# Fitting a helical minibinder to ribosomal protein uL22

A surface that mixes positive charge with exposed hydrocarbon poses two chemical problems at once. Charged groups need polar partners to replace the water they lose, while nonpolar groups need neighbours of complementary shape. The site considered here, on the bacterial large ribosomal subunit protein uL22, presented both to a minibinder of 71 residues.

Target sequence: MQAKAVLRHTPTSPRKMRIVAGLIRGKQVDQAKAILMNSTKAASRNVMQTLKSAVANYSQKNPDTRAGDNDLFIKEIFVDEGPTIKRMLPAPMGRAYRIRKRSNHLTIIVDTVNPVS

Starting binder sequence: DDKELREDREEVREIRAYRKKLRRELRALRREVREEGSVSEEQRRKLKMIIMLLRVFKKFEMQLLDNMADE

Predicted starting complex, target first:
């Protein structure tokens, strides 16, 4: 079973996060970790944290499987820009909607099957 | 914004330095393999990793450069 991790309220710009996400999309986890370890920017640290969480969640969902970092790949990775928070703040619509301190969420989904390119 | 542009320029400099390091490591590893006359499984994995990293960090550099204003 695939596994997901979400990092909510990231302090890193969504633009920078999406660049890093694009670099690792579809990679095996060991390859993605090598990419992230060799970038010292905050975006890479946030992505690494989330990736490690997704791998741990996979192990919990699949306790009889001993998948290593070279057996797992990044099936999906994306950054959401906060429309969810806007609906939960009914104060003056313009101001609540404009708050922009939105919920930049990073989502990573891992699975055991590498896509064939 | 001036801060984001400065950060992008700094990151490009760091990426270029890292790619130069990777190219140096690739040359050294290829020389080692040539001198030994064979490629171990560990050396093969390292070669694949370095080549992948060179490709990814070139893409990273190009994306940052494309986002910076040239004119």
């Amino acid at each position: 079973m695939q596994a997901k991790a979400v990092l909510r309220h990231t302090p890193t710009s969504p633009r920078k996060m999406r660049i890093v996400a694009g670099l690792i999309r579809g990679k095996q986890v060991d390859q993605a970790k090598a990419i992230l370890m060799n970038s010292t920017k905050a975006a890479s640290r946030n992505v690494m944290q989330t990736l490690k969480s997704a791998v741990a969640n996979y192990s919990q969902k699949n306790p009889d499987t001993r998948a290593g970092d070279n057996d797992l790949f990044i099936k999906e990775i994306f950054v959401d820009e906060g429309p969810t928070i806007k609906r939960m703040l009914p104060a003056p619509m313009g101001r609540a909607y404009r708050i922009r301190k939105r919920s930049n969420h990073l989502t990573i989904i891992v699975d055991t099957v590498n896509p064939v390119s | 914004d001036d801060k984001e542009l400065r950060e992008d320029r700094e990151e490009v400099r760091e990426i270029r330095a890292y790619r130069k390091k990777l190219r140096r490591e690739l040359r050294a590893l290829r020389r080692e393999v040539r001198e030994e006359g064979s490629v171990s499984e560990e050396q093969r994995r390292k070669l694949k990793m370095i080549i992948m990293l060179l490709r990814v960090f070139k893409k990273f550099e190009m994306q940052l450069l494309d986002n910076m204003a040239d004119e």

All structures were predicted, and all changes in binding were computed from them rather than measured.

In the starting model, Glu4, Asp8, Glu11 and Glu14 of the binder's first helix formed salt bridges with a basic patch comprising target Arg15, Lys16 and Lys41. The second helix covered target Ile19, Leu23, Ala34 and Ile35. Each candidate was made from the best design so far and compared with it.

## The rim and the nonpolar face

The first candidate had isoleucine in place of binder Tyr18, which lay against target Asn38 and formed a hydrogen bond to it. Relative to the starting design, the mutation was predicted to disfavor complex formation, and it was set aside. Isoleucine still touched Asn38, but its side chain could not form the hydrogen bond, which may have mattered in this sequence context.

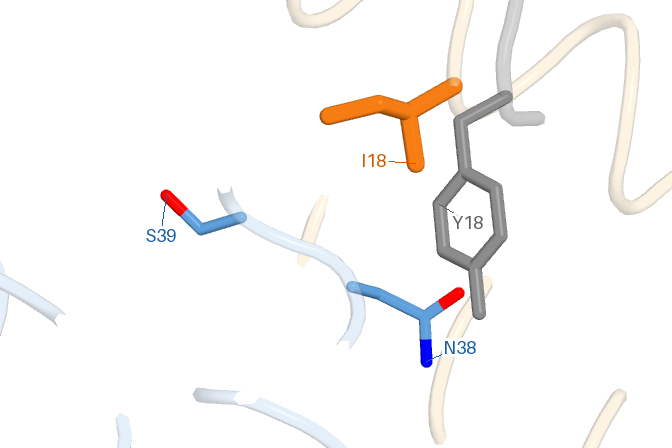
Isoleucine (orange) in place of binder Tyr18 (gray), beside target Asn38 and Ser39 (blue). Throughout, dashed lines are the polar contacts of just the one model drawn; the text counts only contacts that most of the models share.

The next candidate combined phenylalanine in place of binder Leu53, tyrosine in place of Phe60 and glutamate in place of Gln63. The leucine had contacted target Ala34 and Ile35, while the phenylalanine covered target Ile19 and Leu23 and the glutamine grazed them. The computed outcome was a large loss, and none was kept. The binder adopted a different pose, with Phe53 against target Pro90 and Pro92, Tyr60 touching target Ile99 and hydrogen bonding to the Arg100 backbone, and Glu63 paired with target Lys101. No single mutation could be blamed.

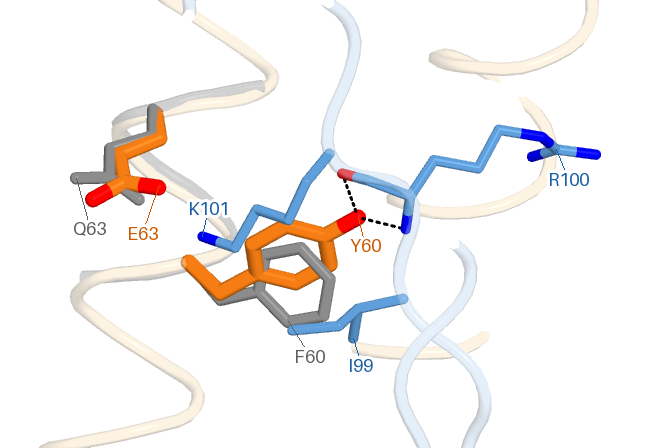
Tyrosine in place of binder Phe60 and glutamate in place of Gln63, with the binders superimposed near target Ile99, Arg100 and Lys101.

Arginine was then tried in place of binder Lys59, which rested on target Leu23. Interaction was expected to be disfavored in this variant, so lysine stayed. The arginine formed a hydrogen bond to the backbone of target Gly22 but came close to target Lys27, and repulsion between the positive charges plausibly outweighed the new bond.

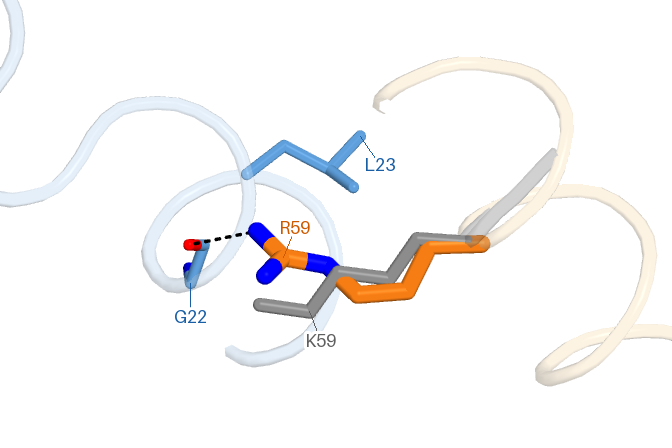
Arginine in place of binder Lys59, beside target Gly22 and Leu23.

Another candidate had tryptophan in place of binder Tyr18, the hydrogen-bonding partner of target Asn38. In the model, this strongly disfavored complex formation, and it was dropped. Tryptophan touched Asn38 without the hydrogen bond, and binder Phe57 lost contact with target Ile35, suggesting that the larger ring disturbed neighbouring packing.

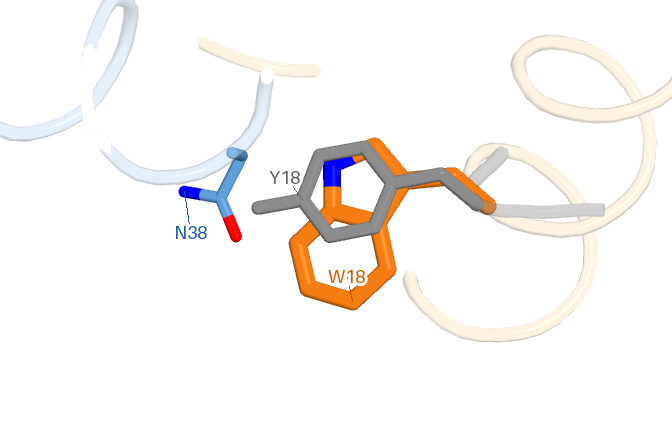
Tryptophan in place of binder Tyr18, beside target Asn38.

Threonine was next put in place of binder Met52, which reached target Lys27, Gln31 and Ile35. The predicted result was a loss, and methionine remained. Of those partners, threonine kept only Lys27, probably because it was too short to span the same surface. Farther away, binder Asn67 lost contact with target Arg15.

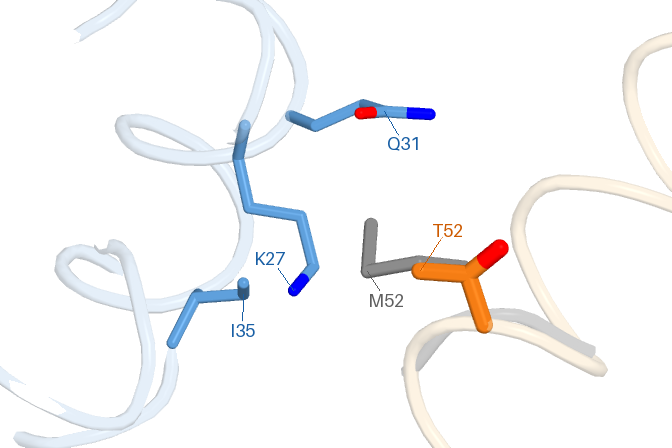
Threonine in place of binder Met52, beside target Lys27, Gln31 and Ile35.

## The basic patch and the middle of the second helix

One candidate carried leucine in place of binder Glu11 and tyrosine in place of both Val56 and Leu64. The glutamate had paired with target Lys16 and touched Lys41, the valine sat against target Leu23 and Ile35, and Leu64 only brushed target Ile19. Interaction was predicted to be strongly disfavored, and the set was discarded. The binder could not be placed reliably, leaving no new contacts to interpret. A lost salt bridge and crowding at position 56 were both possible causes.

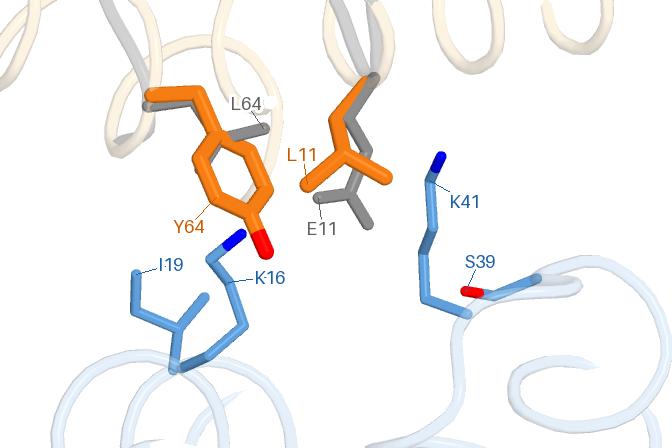
Leucine in place of binder Glu11 and tyrosine in place of Leu64, overlaid on the earlier pose near target Lys16, Ile19 and Lys41.

Tyrosine in place of binder Val56 appeared again, now with glutamine in place of Glu14 and isoleucine in place of Phe57. Besides the valine's contacts, this involved the glutamate's salt bridge to target Lys41 and the phenylalanine's contacts with target Ile35 and Asn38. Together the mutations were computed to disfavor the complex greatly, and none was retained. The binder moved, bringing Gln14 to target Tyr97, Tyr56 to target Leu89 and Ile99, and Ile57 just within reach of that leucine. The recurring tyrosine was a suspect, but it had not been tested alone.

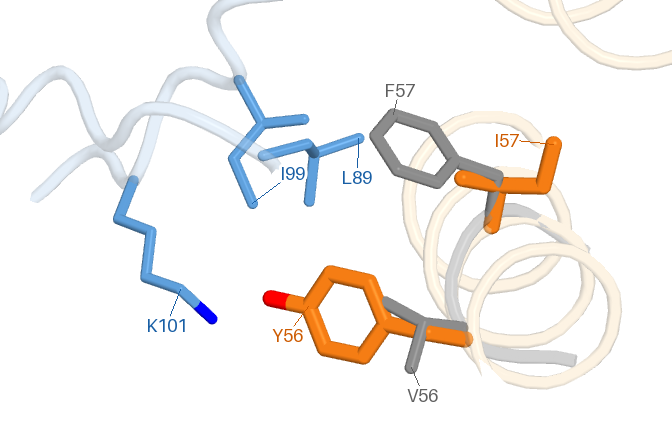
Tyrosine in place of binder Val56 and isoleucine in place of Phe57, with the binders superimposed near target Leu89, Ile99 and Lys101.

The following candidate had valine in place of binder Leu53, which lay on target Ala34 and Ile35. The modelled outcome was a large loss, so leucine was kept. No dependable arrangement of the complex emerged. Valine is shorter, branches nearer the backbone and suits helices less well, so either reach or helix stability may have suffered.

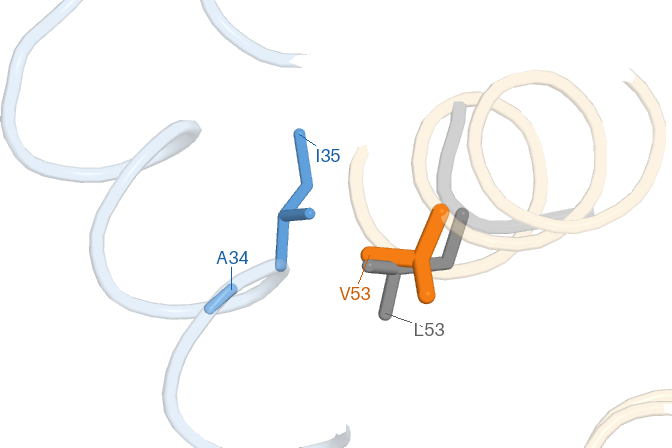
Valine in place of binder Leu53, overlaid on the earlier pose beside target Ala34 and Ile35.

## The end of the second helix and the faces of the first

Isoleucine was tried in place of binder Gln63, which made only glancing contact with target Ile19 and Leu23. Interaction was predicted to be favored, and this became the best design so far. The new side chain settled against target Ile19, probably extending the buried nonpolar surface where a polar amide had offered little. Subsequent candidates carried Ile63.

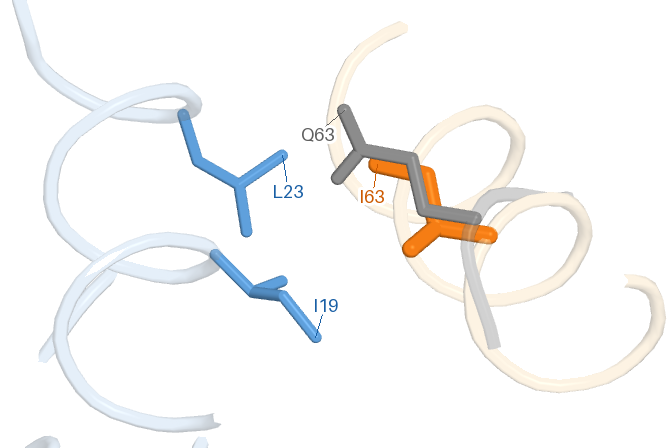
Isoleucine in place of binder Gln63, beside target Ile19 and Leu23.

Next came alanine in place of binder Arg13, which had no persistent contact with the target. Relative to the Ile63 design, predicted complex formation seemed essentially unaffected, and arginine stayed. Alanine found no steady partner either, as would be expected outside the interface.

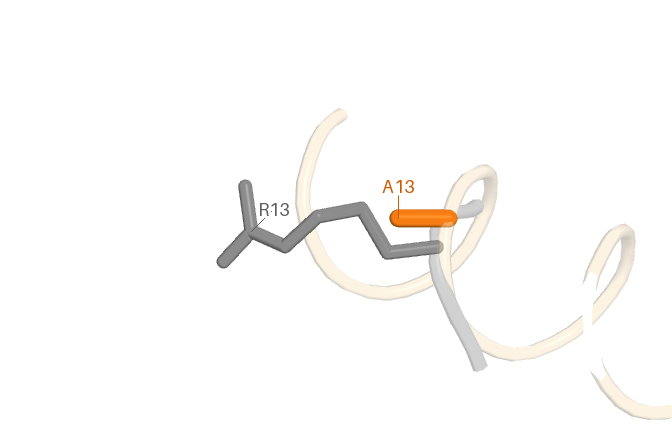
Alanine in place of binder Arg13, with no target residue near enough to be shown.

Proline was then put in place of binder Glu11, the neighbour of target Lys16 and Lys41. The computed outcome was a large loss, and the mutation was rejected. The binder's position became uncertain. Proline removes the negative charge and lacks the backbone amide hydrogen used within a helix, so it could have damaged both charge pairing and local structure.

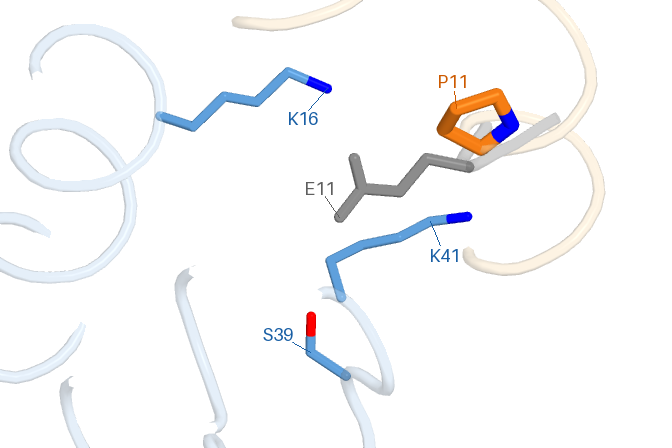
Proline in place of binder Glu11, overlaid on the earlier pose near target Lys16, Ser39 and Lys41.

## The aromatic positions and their surroundings

Isoleucine in place of binder Tyr18, the partner of target Asn38, was now tried in the presence of Ile63. Interaction was expected to be about unchanged, and tyrosine remained. Isoleucine again touched Asn38 without a hydrogen bond. The local contacts did not explain why the earlier penalty had disappeared, but the comparison suggested that the value of tyrosine depended on the rest of the interface.

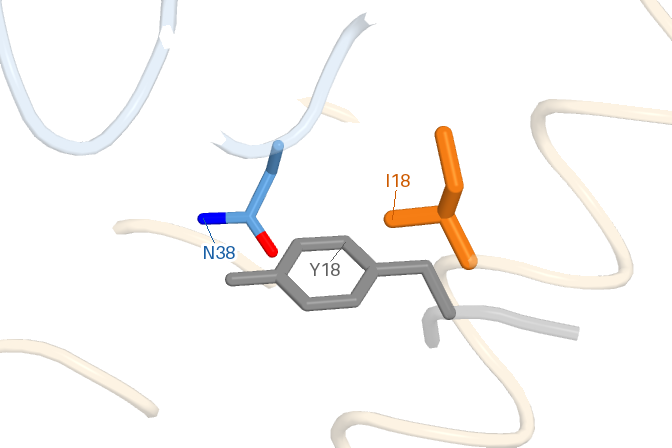
Isoleucine in place of binder Tyr18, beside target Asn38.

Another candidate had lysine in place of binder Phe57, which leaned on target Ile35 and Asn38. The model left complex formation roughly unaffected, and the mutation was not adopted. Lysine formed a hydrogen bond to the backbone of target Ile35, perhaps compensating for the lost ring contacts.

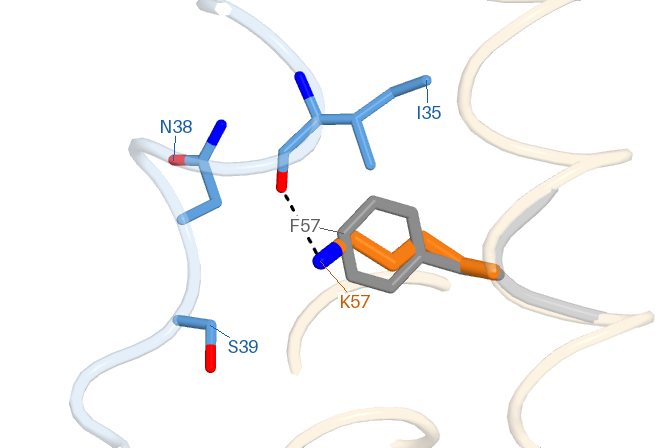
Lysine in place of binder Phe57, beside target Ile35, Asn38 and Ser39.

Phenylalanine was tested in place of binder Val56, which contacted target Leu23 and Ile35. The predicted result was a large loss, and valine stayed. The model settled on no trustworthy pose. Taken with the two candidates bearing tyrosine here, this suggested that the position had too little room for an aromatic ring.

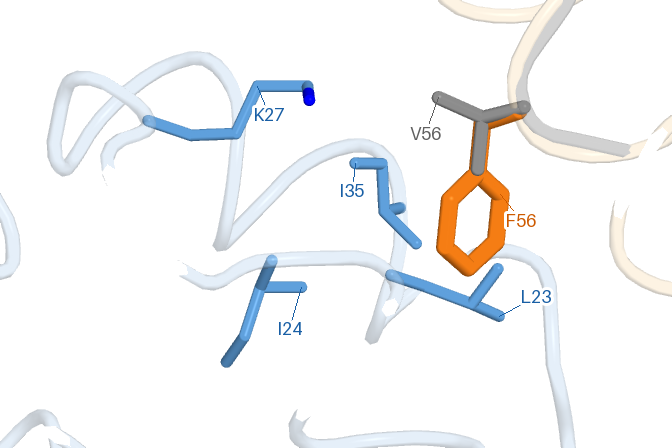
Phenylalanine in place of binder Val56, overlaid on the earlier pose near target Leu23, Ile24, Lys27 and Ile35.

Tyrosine was then tried alone in place of binder Phe60, which covered target Ile19 and Leu23. Interaction was computed to be about the same, so phenylalanine remained. Tyrosine kept both contacts, and its hydroxyl was apparently tolerated. This made it a less likely sole cause of the earlier change of pose.

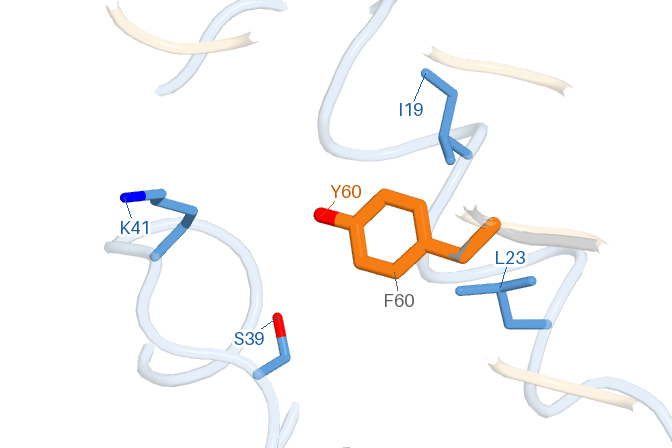
Tyrosine in place of binder Phe60, near target Ile19, Leu23, Ser39 and Lys41.

A further candidate combined aspartate in place of binder Glu11, isoleucine in place of Tyr18 and histidine in place of Phe60. On the target, the glutamate had engaged Lys16 and Lys41, the tyrosine Asn38, and the phenylalanine Ile19 and Leu23. Relative to the best design so far, the combination was predicted to favor complex formation, and all three mutations were kept. Binder Asp11 formed salt bridges with both lysines, whereas glutamate had done so only with Lys16. Binder Ile18 still touched target Asn38, and His60 preserved the old ring's contacts. Better charge pairing was a plausible explanation, but aspartate and histidine were never tested alone, so the credit belonged to the set.

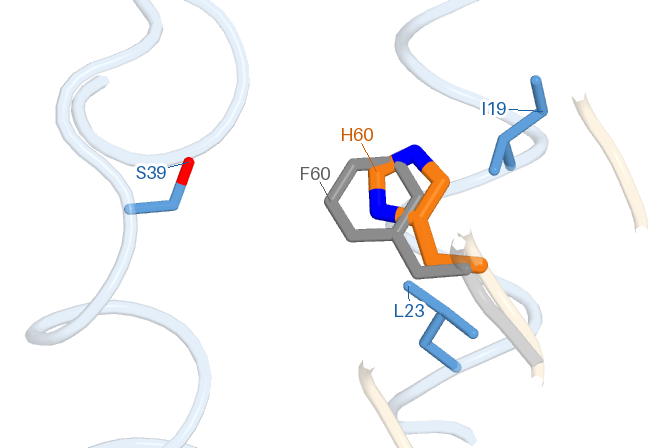
Histidine in place of binder Phe60, near target Ile19, Leu23 and Ser39.

## The interface as a whole

This last candidate was the best overall and was predicted to bind better than the starting design. It differed from the start in carrying Asp11, Ile18, His60 and Ile63.

Final binder sequence: DDKELREDREDVREIRAIRKKLRRELRALRREVREEGSVSEEQRRKLKMIIMLLRVFKKHEMILLDNMADE

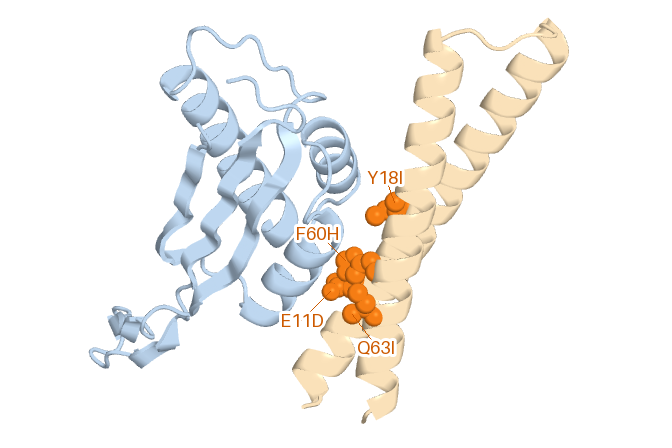
The final complex, with the target in pale blue, the binder in pale orange and the mutated side chains as orange spheres.

The predictions favored an acidic first helix facing the target's basic patch. In the final model, binder Glu4 and Asp8 paired with target Arg15, Glu7 and Asp11 with target Lys16, and Asp11 and Glu14 with target Lys41.

On the binder's second helix, they favored nonpolar side chains of particular sizes: a long methionine at 52 reaching target Gln31 and Ile35, leucine at 53 over target Ala34 and Ile35, a compact valine at 56 against target Leu23 and Ile35, and isoleucine at 63 against target Ile19. Other binder positions were more permissive once Ile63 was present. Position 60 accepted several rings, 57 accepted lysine, and 18 accepted isoleucine.

The predictions argued against shortening binder residues 52 or 53, and against an aromatic ring at 56, tryptophan at 18, proline at 11, or an arginine at 59 that brought positive charge close to target Lys27.